A binder for this site on the bacterial endoribonuclease YbeY has to cover aromatic and aliphatic side chains that lie among charged ones, burying the former without leaving the latter stripped of water and unpaired. All structures and binding effects described here were computed, and none was measured.

The target sequence was: MSNTCVINYSVPVSLNFDTELFVNYLCTSLTITNSFFEFTFVSVPAICDMHRVQLNDASETDIITFNLTEAPLSTLSGLIGDIYICPDIANHHARELNHSLDIEIQTLITHGILHILGYDDQNVADKKLMFAKQDHLVANYQ

The starting design, a 75-residue minibinder, was: MREPVLELELSIPGPDPIEAYREGKARGEREFEEEARRLGLRLVVFIPPRTRKKVVVDGEPHVVLTFDQLMVEPR

Predicted structure:
């Protein structure tokens, strides 16, 4: 059984890595099987509108993740993730953090998948664990 | 002024939850784009289902998807 990854572009983005290969690398590294991940790159107005509809808050965000996975997650199989990324906001953040857009997009993709797996960033300890995992996965791909 | 949000629901038959999700999402996108056109509106961006749950309809498994959609005036 294999995973399915779909990449959609509602806005153009110029990346120097293969997004599908990166998602496959993440799934292999995380032992994910029989799962579906869809990523869509969207404009600033679009992601703000999505944010408003979902949280009644039209403020900017670089990523919105829809986790439609049925619990439990013990097998890391049958995951359904639908993830929206705004490359313009991501690019702004990449410049602030002094790293490439490629690294920022890889980080956002990884962040979305870890959220679907149940990683949490609500408290300090969980946040440290999640971000350490994120950084390791992105660094190991380079 | 906030644009209206339409809450819509689709029931998709099938035992495979990934295929039911993919079919339901694709169907929802087509139906909501058509509805926007019929109303003289524009769908800003298709928003995927907010919720997914499994139900049984007439002894057969279904996946029920709930959508919230934002429609605006044409530009």
């Amino acid at each position: 059984m294999s995973n399915t990854c779909v990449i959609n572009y509602s806005v153009p983005v110029s990346l120097n890595f293969d997004t599908e290969l990166f998602v496959n690398y993440l799934c292999t590294s995380l032992t994910i099987t029989n799962s579906f991940f869809e990523f869509t790159f969207v404009s600033v107005p679009a992601i703000c509108d999505m944010h408003r509809v979902q949280l009644n808050d039209a403020s900017e965000t670089d990523i919105i993740t829809f986790n439609l996975t049925e619990a439990p997650l013990s097998t890391l199989s049958g995951l359904i993730g639908d993830i929206y990324i705004c490359p313009d906001i991501a690019n702004h953040h990449a410049r602030e953090l002094n790293h490439s857009l490629d690294i920022e997009i890889q980080t956002l993709i990884t962040h979305g998948i870890l959220h679907i797996l149940g990683y949490d960033d609500q408290n300090v300890a969980d946040k440290k664990l999640m971000f350490a995992k994120q950084d390791h996965l992105v660094a190991n791909y380079q | 002024m906030r644009e209206p949000v339409l809450e819509l629901e689709l029931s998709i038959p099938g035992p495979d939850p990934i295929e039911a999700y993919r079919e339901g999402k694709a169907r929802g996108e087509r139906e909501f784009e058509e509805e926007a056109r019929r109303l003289g509106l524009r769908l800003v961006v298709f928003i995927p289902p907010r919720t997914r749950k499994k139900v049984v309809v007439d002894g057969e498994p279904h996946v029920v998807l709930t959508f919230d959609q934002l429609m605006v005036e044409p530009r």

Its first helix lay against the target's Phe36 and Ile80, while a loop and two strands reached Met50, Val53, Phe66 and Leu68. Every substitution was made in the binder, on the running best.

The first trial combined Val45Arg and Pro48Ala. Val45 had touched the target's Met50, and Pro48 its Phe66, Asp82 and Tyr84. Predicted affinity decreased sharply, and no reliable pose remained. Either the added charge or the lost proline ring could have been responsible.

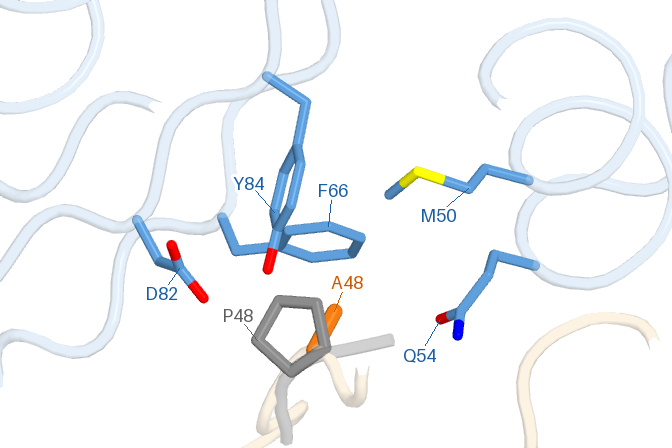
Pro48Ala near the target's Phe66, Asp82 and Tyr84, with the old side chain gray, the new one orange and target residues blue. Dashes in these pictures mark polar contacts in a single prediction; the text follows the consensus of the predictions, so the two can differ.

The second trial paired Arg2Tyr, at a position without steady contact, with Ile18Leu, where isoleucine had rested on the target's Ser35, Phe36 and Ile80. The modelled interaction became much weaker. With the pose uncertain, neither substitution could be singled out.

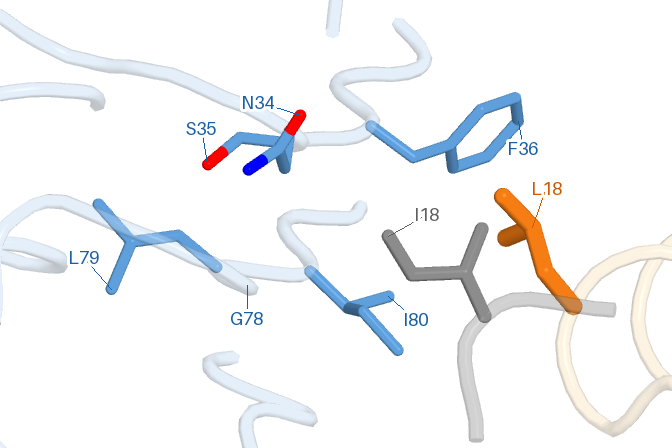
Ile18Leu beside the target's Ser35, Phe36 and Ile80.

Gly28Ala, the third trial, added a methyl group to the first helix at a residue with no lasting target contact. The design was predicted to bind far more weakly and could not be placed with confidence. Contacts did not explain this, although the methyl may have crowded the binder's own fold.

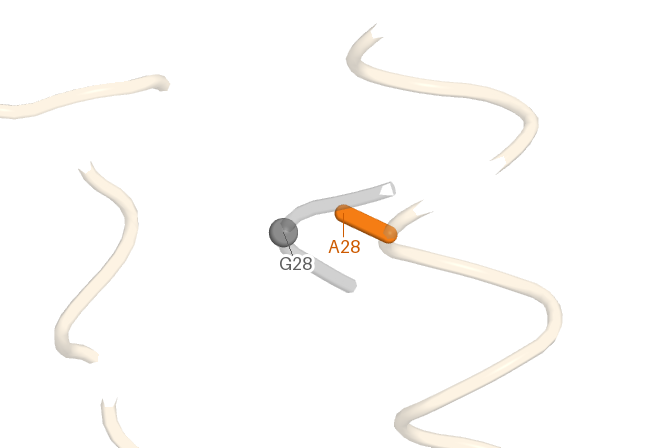
Gly28Ala, with no target residue close enough to be drawn.

The fourth trial made Ile18Leu alone, against the target's Ser35, Phe36 and Ile80. Predicted affinity fell steeply, leaving no dependable pose. Since leucine is an isomer of isoleucine, this patch apparently required a particular branching as well as hydrophobicity.

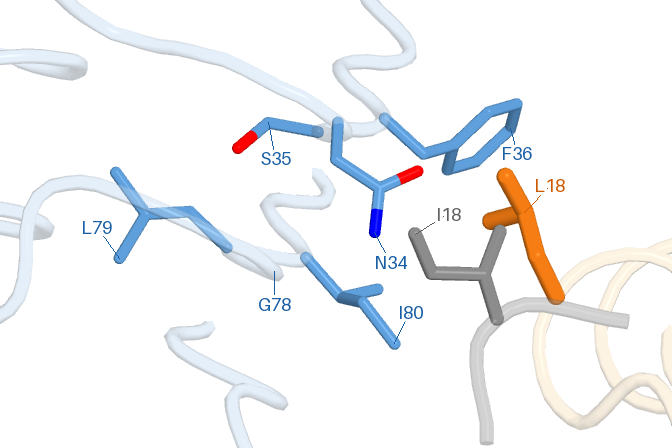
Ile18Leu with the target's Ser35, Phe36 and Ile80.

In the fifth trial, Leu70Ala shortened a strand residue that had covered the target's Val53. The modelled interaction weakened. Alanine made no steady contact, and although the binder's Gln69 now met Val53, it was probably a poor replacement for leucine's nonpolar surface.

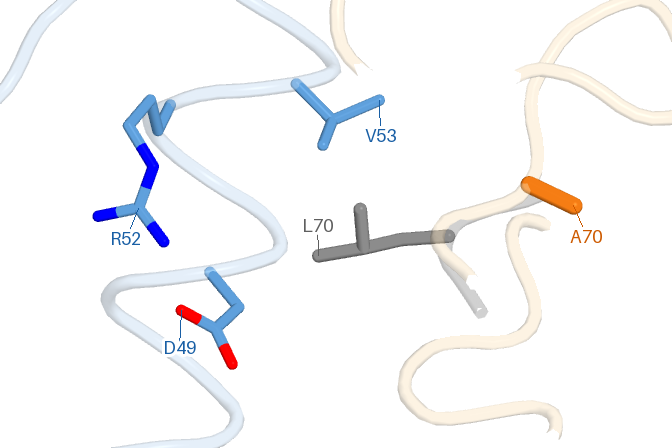
Leu70Ala near the target's Asp49, Arg52 and Val53.

The sixth trial joined Val5Lys, away from the interface, to Pro49Trp, where the loop proline had grazed the target's Phe66 and Leu68. Predicted affinity decreased. Tryptophan leaned on Leu68, but the binder's Ile47 lost the target's Phe66 and its Pro48 lost Asp82. The loop may have been displaced, though the two substitutions were not separated.

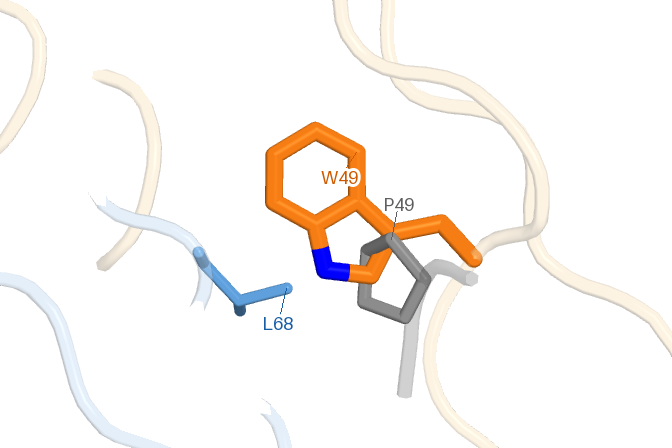
Pro49Trp beside the target's Leu68.

Lys25Asn, in the seventh trial, replaced a helix residue that formed salt bridges with the target's Glu38 and Asp82. Binding was predicted to be much weaker, and no trustworthy pose emerged. Short, neutral asparagine presumably could not compensate the paired carboxylates.

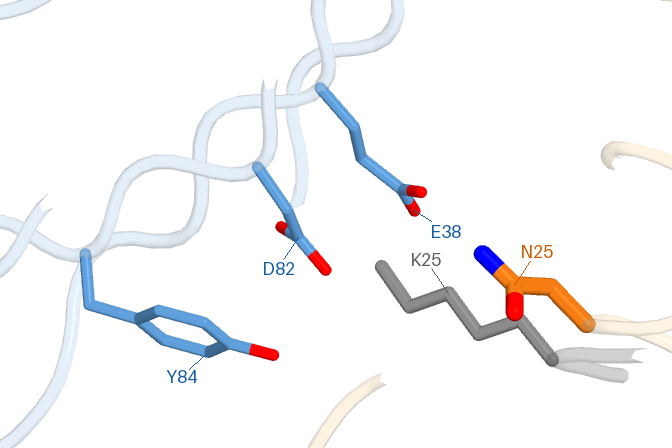
Lys25Asn facing the target's Glu38, Asp82 and Tyr84.

The eighth trial made Pro17Glu at a helix position that had brushed the target's Ile80. The modelled interaction grew weaker. Glutamate found no steady partner and the binder shifted, its Ile18 leaving the target's Phe36 and its Tyr21 leaving Leu68 and Ile80. Proline may have helped to seat the helix.

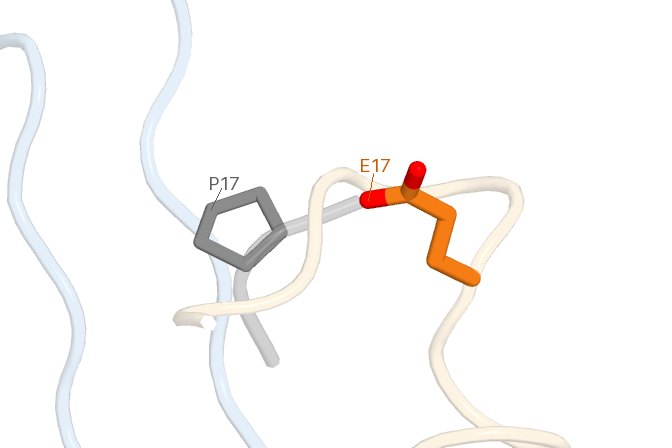
Pro17Glu, with the old binder laid onto the new pose and no target residue near enough to be drawn.

The ninth trial combined Ile18Leu, at the target's Ser35, Phe36 and Ile80, with Pro48Val, at its Phe66, Asp82 and Tyr84. Predicted affinity dropped greatly, and the pose was unreliable. Ile18Leu had done as much alone, so little could be inferred about valine.

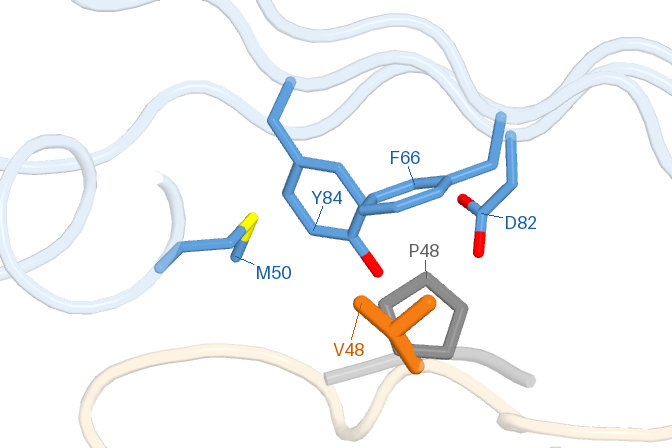
Pro48Val near the target's Met50, Phe66, Asp82 and Tyr84.

Thr51Val and Leu70Phe formed the tenth trial. The threonine had only skimmed the target's Leu68, while the leucine lay on Val53. This variant was predicted to bind more weakly. Valine reached the target's Glu70, but phenylalanine scarcely met Val53, and the binder's Arg52 lost its hydrogen bond to the target's Leu68 backbone. As with alanine, poorer cover of Val53 may have contributed. The starting design remained the running best.

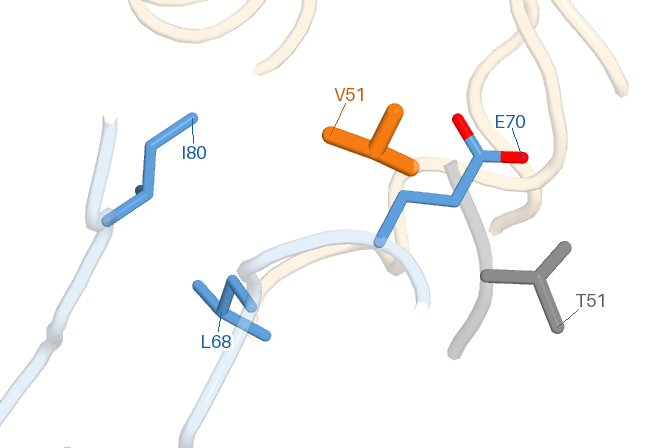
Thr51Val near the target's Leu68, Glu70 and Ile80, with the old binder laid onto the new pose.

The eleventh trial, Asp68Arg, reversed the charge of a strand residue with no steady target contact. Predicted affinity increased, and this became the running best. Arginine lightly touched the target's Val53, and the binder's Lys54 gained a backbone hydrogen bond to the target's Glu70. A positive charge plausibly suited this acid-rich surface.

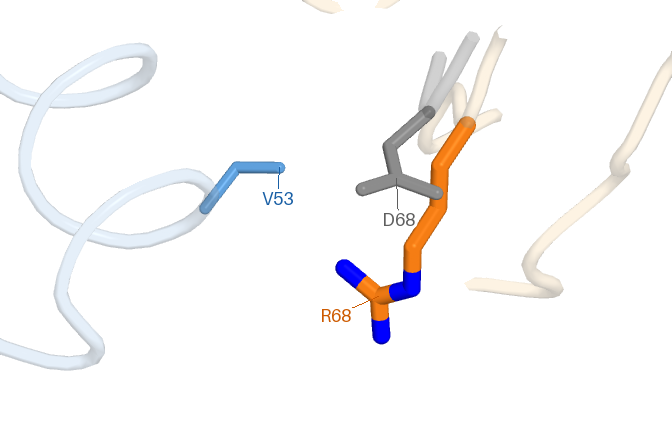
Asp68Arg beside the target's Val53.

The twelfth trial brought together Tyr21Ile and Pro49Val. Tyrosine had spanned the target's Phe36, Leu68 and Ile80 and hydrogen-bonded to Asp82, while proline had grazed Phe66 and Leu68. The modelled interaction was weaker. Valine settled on Leu68, but isoleucine kept only Ile80. Losing the ring and hydroxyl was a likely cause, though not an isolated one.

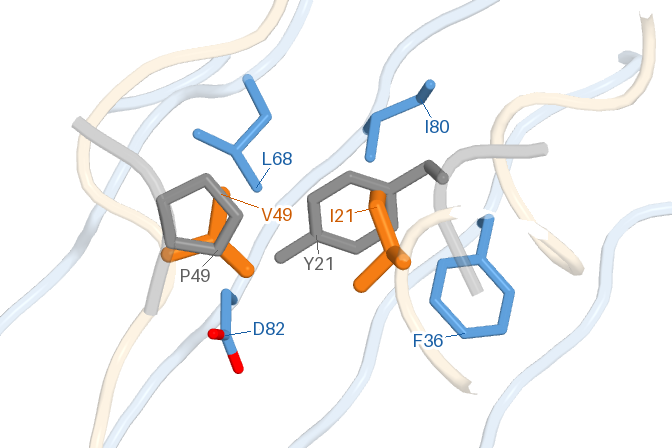
Tyr21Ile and Pro49Val with the target's Phe36, Leu68, Ile80 and Asp82.

Arg22Thr, the thirteenth trial, altered a helix residue lying against the target's Phe36. Predicted affinity declined. Threonine still touched the ring, so the contacts offered little explanation. A short, β-branched residue may have suited the helix less well, or arginine's charge may have mattered.

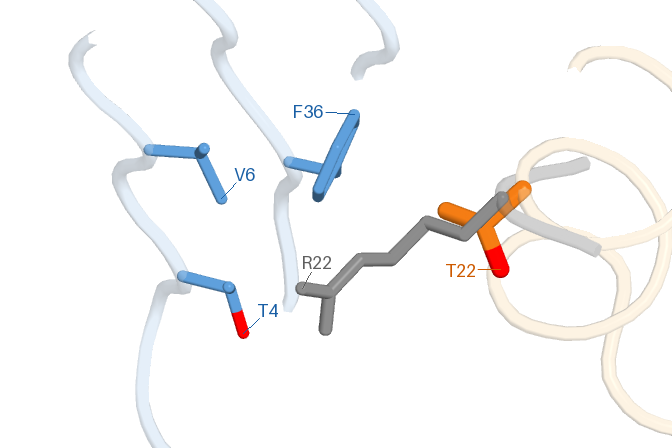
Arg22Thr near the target's Thr4, Val6 and Phe36.

The fourteenth trial made Arg52Leu, where the binder's arginine had touched the target's Ile80 and hydrogen-bonded to its Leu68 backbone. The design was predicted to bind more tightly and was carried forward. Leucine nestled against the target's Leu68, and the binder's Tyr21 added packing against Asp82. Nonpolar contact here seemed to outweigh a hydrogen bond from a group that is costly to desolvate.

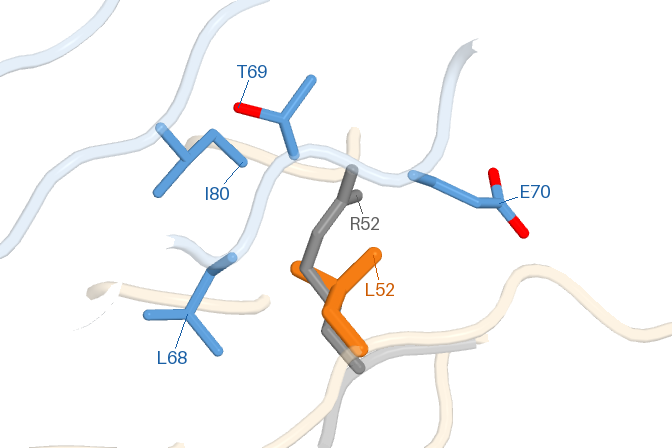
Arg52Leu among the target's Leu68, Thr69, Glu70 and Ile80.

In the fifteenth trial, Val44Leu changed a loop residue resting on the target's Asp49, and Thr51Asn changed one in marginal contact with Leu68. The modelled interaction strengthened, and both substitutions were kept. Leucine reached the target's Arg52 as well as Asp49, whereas asparagine remained marginal. The longer reach may have helped, but neither substitution was tested alone.

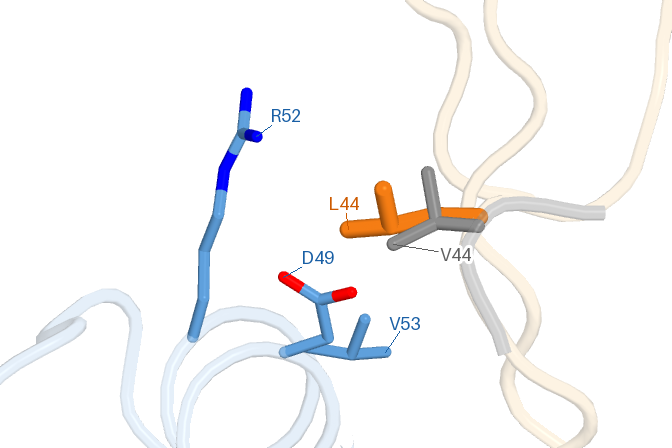
Val44Leu against the target's Asp49, Arg52 and Val53.

The sixteenth trial applied Arg22Val, at the target's Phe36, and Leu44Gln, at its Asp49 and Arg52. Predicted affinity decreased. Valine retained Phe36, and glutamine hydrogen-bonded to Asp49 but lost the target's Arg52, as did the salt bridge from the binder's Glu3. Valine is β-branched like the earlier threonine, so either substitution could have contributed.

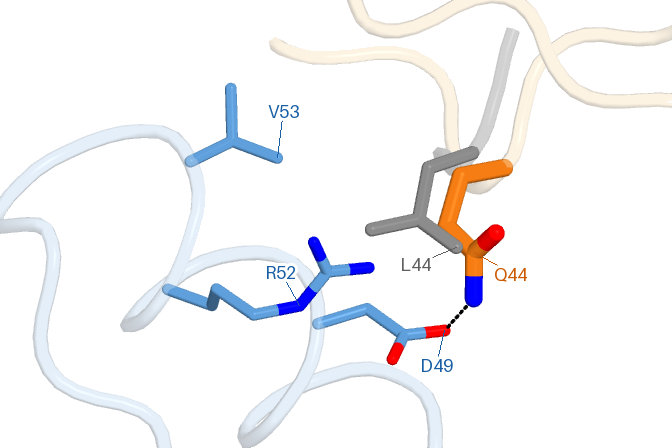
Leu44Gln with the target's Asp49, Arg52 and Val53.

Tyr21Lys, the seventeenth trial, replaced the ring that contacted the target's Phe36, Leu68, Ile80 and Asp82. The modelled interaction became far weaker. Lysine formed salt bridges with Glu38 and Asp82 and still touched Leu68 and Ile80, but it lost Phe36, as did the binder's Arg22. Like isoleucine, it apparently could not replace a broad aromatic face, and the binder's Lys25 already served those acids.

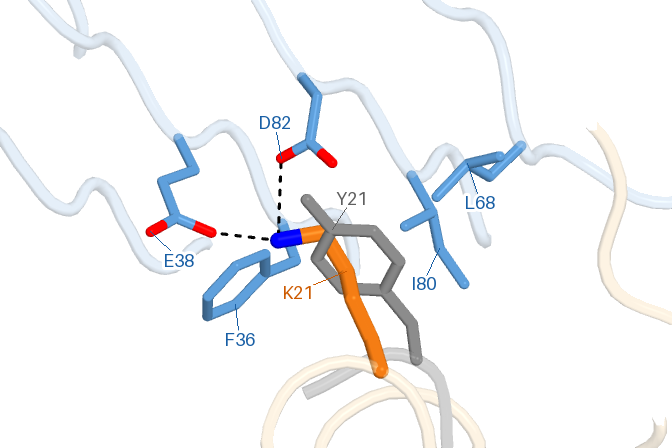
Tyr21Lys among the target's Phe36, Glu38, Leu68, Ile80 and Asp82.

The best design overall came from the fifteenth trial and carried Val44Leu, Thr51Asn, Arg52Leu and Asp68Arg. It was predicted, with a confidently modelled interface, to bind far more tightly than the starting design.

Its sequence was: MREPVLELELSIPGPDPIEAYREGKARGEREFEEEARRLGLRLLVFIPPRNLKKVVVDGEPHVVLTFRQLMVEPR

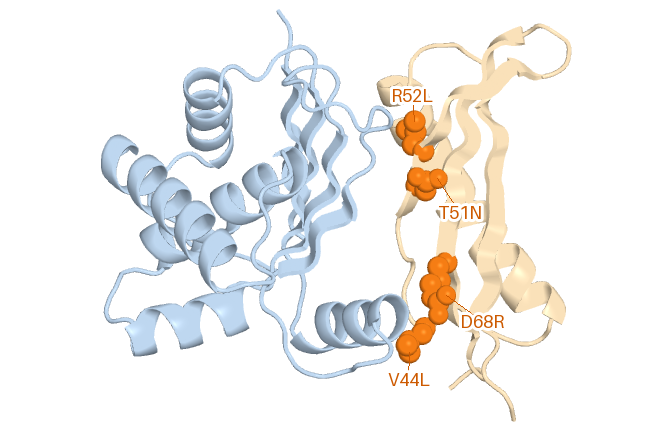
The final complex, with the target pale blue, the binder pale orange and side chains that differ from the start as orange spheres.

On the binder's first helix, the predictions favored isoleucine at 18 and tyrosine at 21 over the target's Phe36 and Ile80, a long arginine at 22, and lysine at 25 for the target's Glu38 and Asp82, with Pro17 and Gly28 left intact. On the strands, they favored leucine at 52 against the target's Leu68, and arginine at 68 and leucine at 70 by its Val53; arginine at 68 finally hydrogen-bonded to that residue's backbone. In the binder's loop, Val45, Ile47 and Pro48 covered the target's Met50, Phe66 and Tyr84, and leucine appeared to suit position 44, although this evidence came only from paired substitutions and retained contacts. The predictions disfavored altered branching at 18, loss of the ring at 21 or the charge at 25, short β-branched residues at 22, and shrinking the leucine at 70.